User: The target is a flowering-plant caffeoyl-CoA O-methyltransferase: MGTAPDAGQLMAILLKLLNAKKTIEVGVFTGYSLLLTALTIPHDGKIIAMDPDRKAYEVGLPSIKKAGVEHKIDYIESQALPVLDKLLENPSNDGNFDFAYVDADKGNYWNYHERLIKLIKIGGLIIYDNTLWGGTVALPEELVPGPKRKIRQEALAFNKAISSDSRVEISLVSIGDGFTICRRTH
The starting design is a 65-residue minibinder: HPHKILTEKDVDEIVQFFVDAEREFAEKNGDDDDTAKRLVSPEGIKALRKLLKYALEQQGIKIIN

This is the structural model for those sequences.
Amino acid sequence: MGTAPDAGQLMAILLKLLNAKKTIEVGVFTGYSLLLTALTIPHDGKIIAMDPDRKAYEVGLPSIKKAGVEHKIDYIESQALPVLDKLLENPSNDGNFDFAYVDADKGNYWNYHERLIKLIKIGGLIIYDNTLWGGTVALPEELVPGPKRKIRQEALAFNKAISSDSRVEISLVSIGDGFTICRRTH
Amino acid sequence: HPHKILTEKDVDEIVQFFVDAEREFAEKNGDDDDTAKRLVSPEGIKALRKLLKYALEQQGIKIIN
Repeated sequence: MGTAPDAGQLMAILLKLLNAKKTIEVGVFTGYSLLLTALTIPHDGKIIAMDPDRKAYEVGLPSIKKAGVEHKIDYIESQALPVLDKLLENPSNDGNFDFAYVDADKGNYWNYHERLIKLIKIGGLIIYDNTLWGGTVALPEELVPGPKRKIRQEALAFNKAISSDSRVEISLVSIGDGFTICRRTH
Repeated sequence: HPHKILTEKDVDEIVQFFVDAEREFAEKNGDDDDTAKRLVSPEGIKALRKLLKYALEQQGIKIIN
């Protein structure tokens, strides 16, 4: 939790610096980051949120309603790739979003990136959470617990791919389990 | 433009929801016992509450006793 609040504070600052109004959230779970985003963007801001686990979202929904920000949220019960592909079918969505936050399955982070980079405006941000994965990316593989090795490999692959993407500027921040700030440049 | 009012108890309930959700997720995933304890520590809960209360206030929500 101390890790998550630090990352949430940084996210809120970035949203405010951007004056972000239209955002995307890939991975919602029970809605902590979603609630924080909704509380940070302007009254007329909008969030397109996608997660196949409606049950988890519905557990957090009373808190979102109590906070008075449900009207900002368009929650879509779906895997993210079909939703992102659908958004790209409408050219008016190209470069039309200010900010995206990704906290989902690491093996798809690059697939999300290839879609999000087209949806996010030039100068906009994409945040990828959990890209350091509890520090395991710095350890030799044999020292990583077996259940975490696949996720570690996925995080390393993503970090390599995004560091080579000439369309973005990146900063990997050691807040939480790794917070990669990605700014679209062209 | 109407202002929404919440109590300190309302803030506590929102915080408790996320603490409970993190505990349940960590327990379901087994070998994350240390992670669950870190995520819901007294220090973590206090930090979450401070961040959430600030975000609520920034939206114009008044927090009363």
Where do they meet?

Model: The binder's first and third helices lie against a largely helical target surface that includes Pro5, Tyr32, Leu35, Leu39 and Lys66. All structures here, and every gain, loss or tie, are computational estimates rather than measurements.

User: Any binding benefit from changing the binder's leucine 6 to isoleucine and phenylalanine 25 to leucine?

Model: None; the pair is a predicted liability. Position 6 still only grazes target Lys66, and Leu25 meets target Phe29 as Phe25 does. Losing an aromatic pairing may matter, but neither change is tested alone.

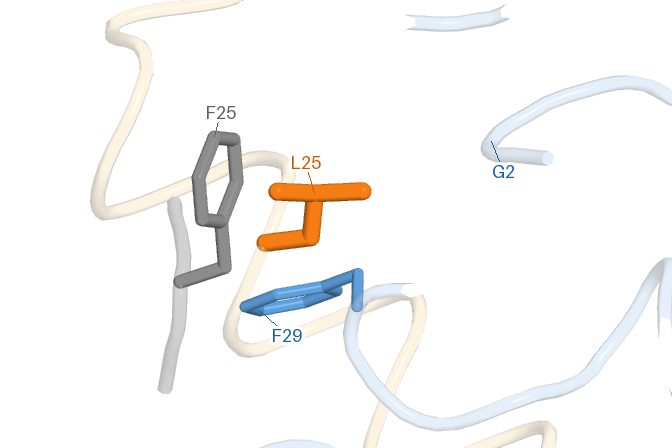
Phenylalanine 25 to leucine near target Gly2 and Phe29, with the old side chain gray, the new orange and target residues blue. Each close-up shows one of several predicted models, with close polar atoms joined by dashes; a bond that most other predictions lack is treated as absent in the text.

User: Do leucine 56 to isoleucine and isoleucine 61 to phenylalanine give the target a stronger partner?

Model: No, a weaker one is predicted, so the start remains the running best. Ile56 keeps target Leu39 but loses Ala67. Phe61 settles against that alanine, while binder Lys4 loses it and target Gly68, perhaps through crowding.

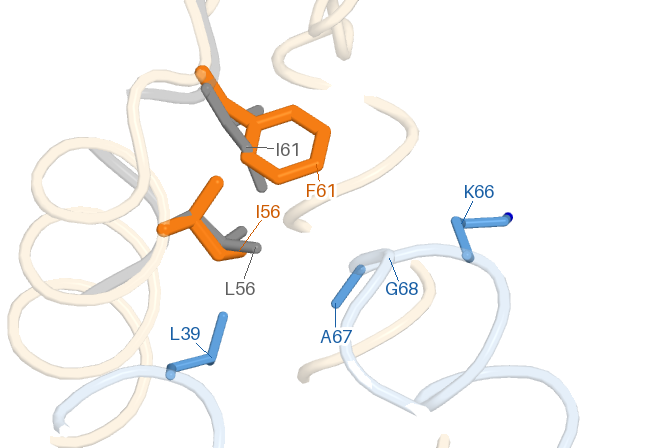
Leucine 56 to isoleucine and isoleucine 61 to phenylalanine, with target Leu39 and Ala67.

User: Is the binder improved by glycine 44 to asparagine and glutamine 59 to histidine?

Model: It appears so in the prediction, and this becomes the running best. Asn44 rests on target Pro5, which glycine hardly reaches. His59 gives up glutamine's hydrogen bonds to the target's backbone and Lys72, keeping Leu39 and adding Val69. Added packing may outweigh those bonds, though either change could be responsible.

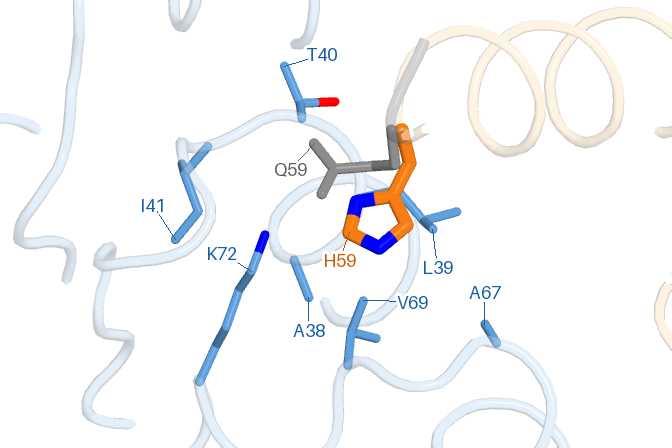
Glutamine 59 to histidine, with target Leu39, Val69 and Lys72.

User: Is the isoleucine 14 to leucine variant worth pursuing?

Model: No, it is predicted to bind worse. Both side chains touch target Ser63 and Lys66, but binder Phe18, a helical turn away, loses target Thr30 and Gly60. Isoleucine's shape may help seat that ring.

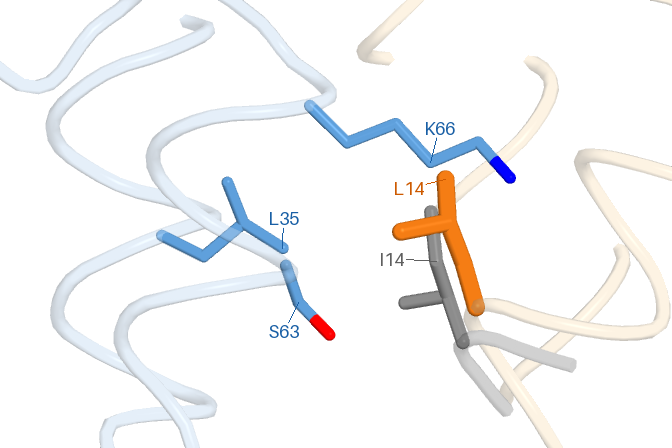
Isoleucine 14 to leucine, with target Ser63 and Lys66.

User: Predict the effect of alanine 47 to methionine on complex formation.

Model: It is predicted to be disfavoured. Position 47 still touches target Pro5, but neighbouring binder Leu48 no longer does, suggesting little room for a long side chain.

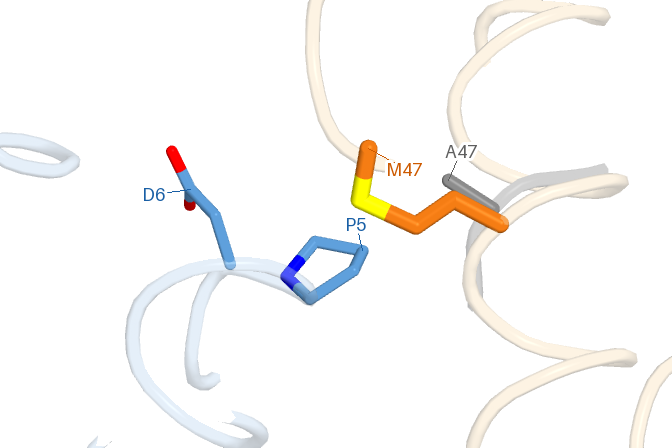
Alanine 47 to methionine, with target Pro5 and Asp6.

User: Is leucine 48 to asparagine likely to harm binding?

Model: No, a benefit is predicted, and the change joins the running best. Asn48 keeps leucine's packing on target Pro5 and Tyr32, and its amide adds hydrogen bonds to Tyr32 and the Thr3 backbone. This spot seems to reward polar groups.

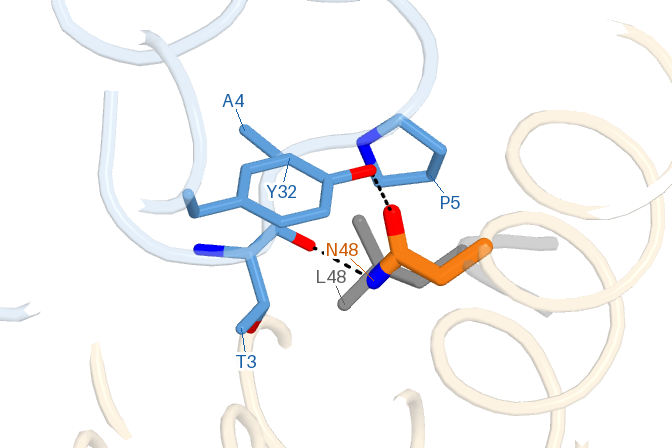
Leucine 48 to asparagine, with target Thr3, Pro5 and Tyr32.

User: Any benefit from leucine 6 to glutamine?

Model: No predicted benefit or harm, so leucine stays. Position 6, in the binder's first strand, lets go of target Lys66, as do the salt bridges from binder Asp10 and Glu13. Binder Ile5 picks up target Lys66 and Ala67, possibly compensating.

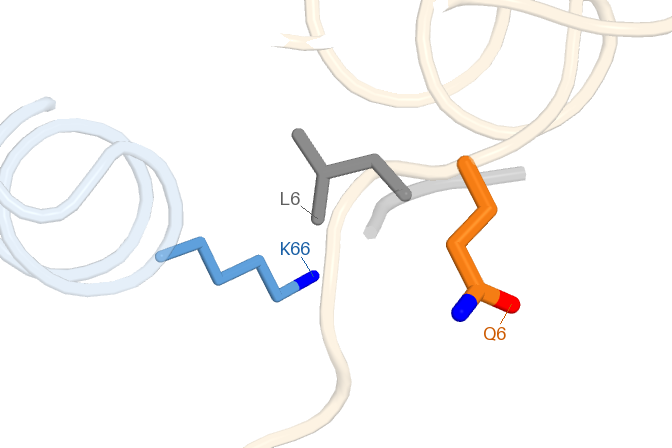
Leucine 6 to glutamine, with target Lys66.

User: Do aspartate 32 to proline and glutamine 58 to tyrosine make a stronger partner than the running best?

Model: Yes, a stronger one is predicted, and both carry forward. Tyr58 lays its broad ring on target Thr40 and Lys16, where glutamine only brushes the lysine. The binder's loop, unattached at Asp32, now hydrogen-bonds to target Lys148 through Pro32's backbone. Binder Arg38 gains a salt bridge with target Asp177, though binder Asp33 also nears that like charge. The credit cannot be divided.

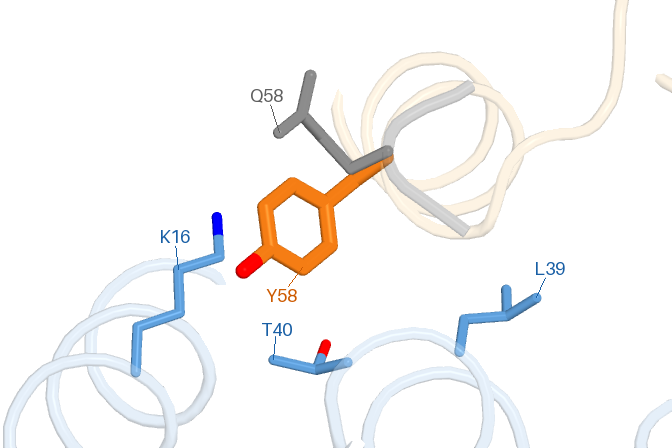
Glutamine 58 to tyrosine, with target Lys16 and Thr40.

User: Is the binder improved by isoleucine 14 to valine and phenylalanine 18 to leucine?

Model: It appears not; predicted binding worsens sharply, with no reliable placement on the target. Before the changes, Ile14 touches target Ser63 and Lys66, and Phe18 nestles among target Thr30, Gly31, Tyr32, Leu35, Gly60 and Ser63. Shrinking both plausibly hollows out the interface's core.

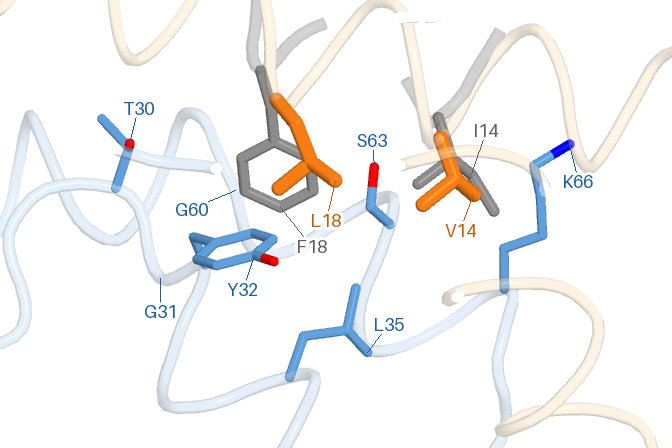
Isoleucine 14 to valine and phenylalanine 18 to leucine, with target Tyr32, Leu35, Ser63 and Lys66.

User: Is the variant with alanine 21 to leucine and asparagine 44 to serine worth pursuing?

Model: No, it is predicted to bind far worse. Ser44 keeps target Pro5, and Leu21 reaches beyond target Thr30 to Val59, but binder Phe18 loses target Leu35 and Gly60. The bulkier leucine may displace the ring, though serine could contribute.

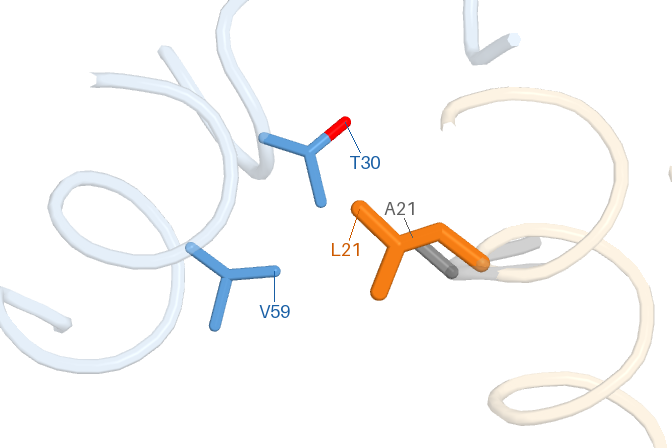
Alanine 21 to leucine, with target Thr30 and Val59.

User: Predict how phenylalanine 18 to tryptophan affects complex formation.

Model: It is predicted to be strongly disfavoured. Trp18 holds target Gly31, Tyr32 and Leu35 but loses Thr30, Gly60 and Ser63. The larger ring probably cannot settle where phenylalanine fits.

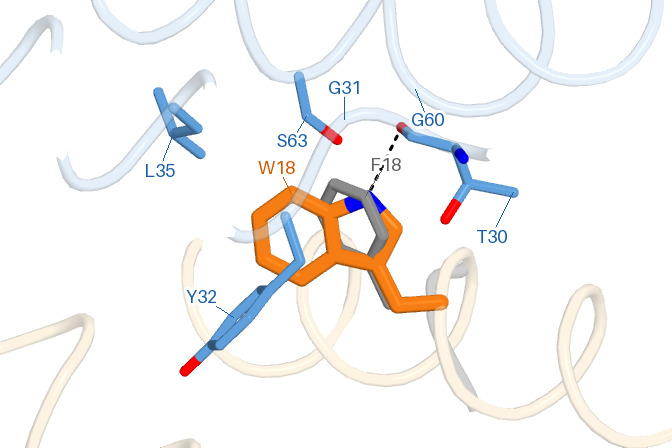
Phenylalanine 18 to tryptophan, with target Thr30, Tyr32, Leu35, Gly60 and Ser63.

User: Is lysine 4 to arginine likely to be harmful?

Model: No, it is predicted to be neutral, and lysine stays. Arg4 loses lysine's hydrogen bond to the target's Lys66 backbone and its touch on Ala67, so these seem to count for little.

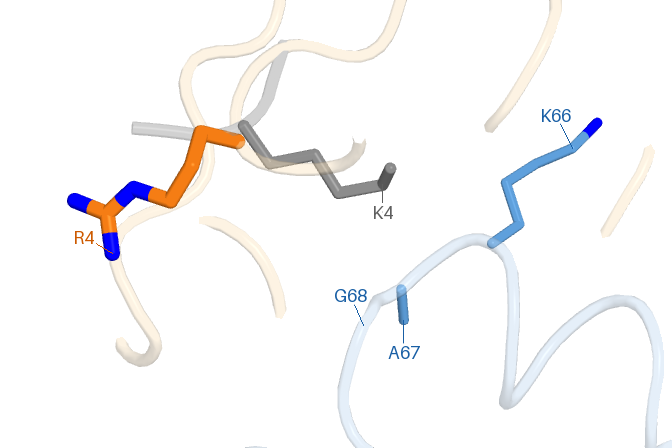
Lysine 4 to arginine, with target Lys66 and Ala67.

User: Any benefit from phenylalanine 17 to serine and histidine 59 to valine?

Model: No benefit and no harm are predicted, so neither is kept. Ser17 skims target Val59 and Ser63, as Phe17 now does. Binder Val59 keeps target Leu39 but loses Val69. Both rings look dispensable, unless the effects cancel.

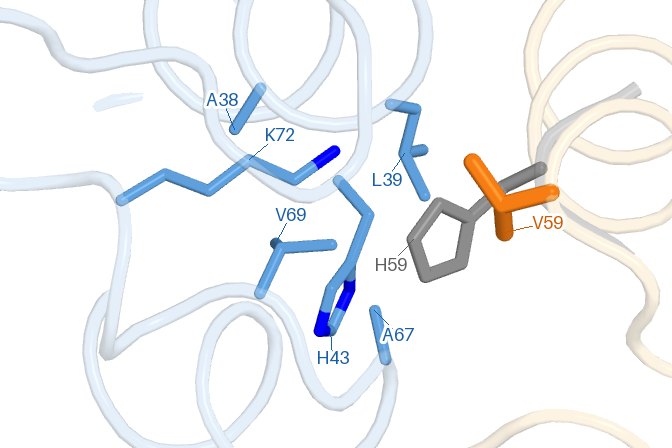
Histidine 59 to valine, with target Leu39 and Val69.

User: Do asparagine 48 to histidine and isoleucine 61 to valine give the target a stronger partner?

Model: No, an equivalent one is predicted, and the running best stands. His48 loses the bond to target Thr3 but still hydrogen-bonds to Tyr32 and adds packing on Met1 and Ala4. The shorter Val61 slips back from target Ala67.

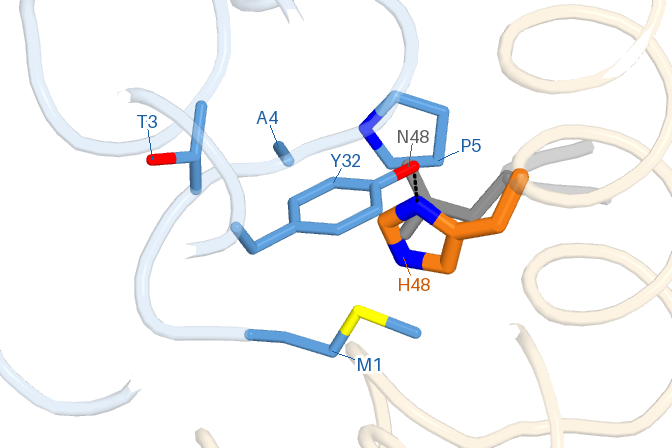
Asparagine 48 to histidine, with target Met1, Thr3 and Tyr32.

User: Is the binder improved by phenylalanine 17 to threonine?

Model: It appears so in the prediction, giving a new running best. Thr17 sits against target Val59, which phenylalanine only skims, and binder Val15 and Phe18 gain target Met1. A compact, branched side chain may fit here better than either a ring or serine.

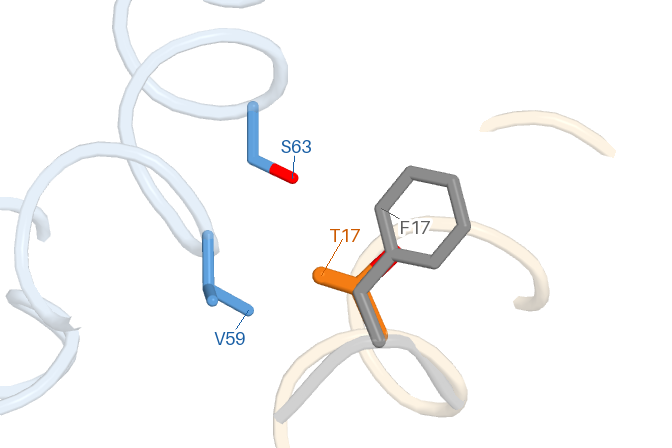
Phenylalanine 17 to threonine, with target Val59 and Ser63.

User: Is the leucine 51 to histidine variant worth pursuing?

Model: Not for binding, which is predicted to be about unchanged. His51 keeps target Pro5 and Gln9 and loses Gly8 and Leu36. A new hydrogen bond to the Pro5 backbone may offset the lost packing.

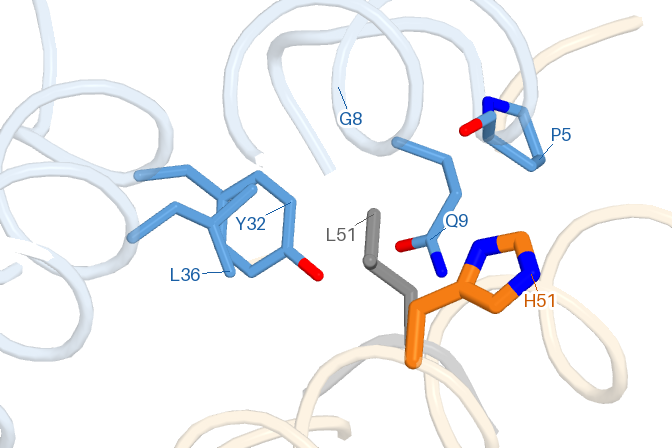
Leucine 51 to histidine, with target Pro5, Gly8, Gln9 and Leu36.

User: Predict the effect of lysine 4 to arginine with asparagine 29 to glutamate.

Model: Complex formation is predicted to be essentially unaffected, so neither is kept. Arg4 trades the bond to the target's Lys66 backbone for contact with Gly68. Binder position 29 has no lasting target contact either way.

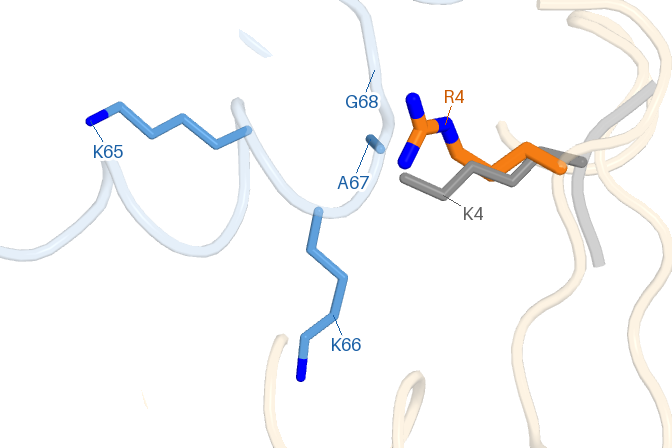
Lysine 4 to arginine, with target Lys66 and Gly68.

User: Is alanine 47 to glycine likely to be harmful?

Model: No, likely neutral by prediction, and alanine stays. Gly47 nearly loses target Pro5, while binder Asp34 gains a salt bridge with target Lys148. Given methionine's result, staying small may matter more here than the contact.

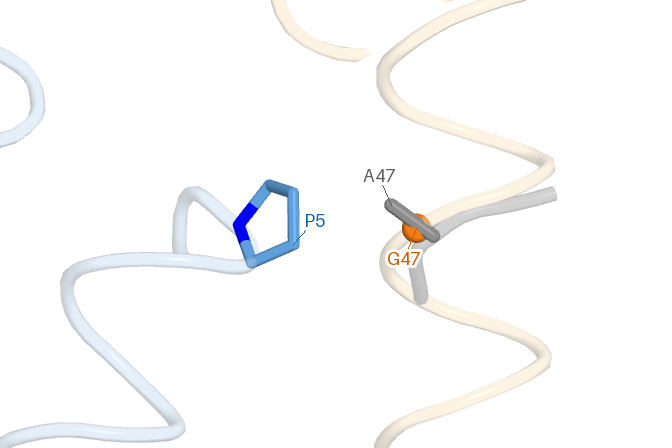
Alanine 47 to glycine, with target Pro5.

User: Which design is best overall?

Model: The one with Thr17, Pro32, Asn44, Asn48, Tyr58 and His59, which has a confidently modelled interface and is predicted to bind far better than the start: HPHKILTEKDVDEIVQTFVDAEREFAEKNGDPDDTAKRLVSPENIKANRKLLKYALEYHGIKIIN

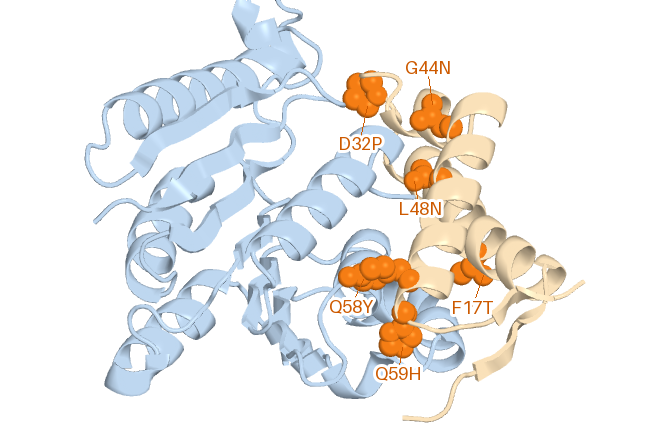
The final complex, with the target pale blue, the binder pale orange and side chains differing from the start as orange spheres.

User: What does this target want from a binder?

Model: On the binder's first helix, the predictions favour Phe18 against the target's Thr30 to Leu35 stretch and Gly60, supported by Ile14 and a compact Thr17. On the third helix, they favour a hydrogen-bonding residue at 48 facing target Tyr32 and a small one at 47 beside target Pro5. Leucine or histidine serves at 51, and binder Leu56 and His59 cover target Leu39. Binder Asn44 with His59, and Pro32 with Tyr58, help as pairs, while strand positions 4 and 6 tolerate some substitution.

The predictions argue against tryptophan at 18, leucine at 14, methionine at 47, and shrinking 14 and 18 together. Paired changes also cast doubt on bulk at 21 or 61 and on losing the ring at 25. Above all, they favour leaving the fit around binder Phe18 undisturbed.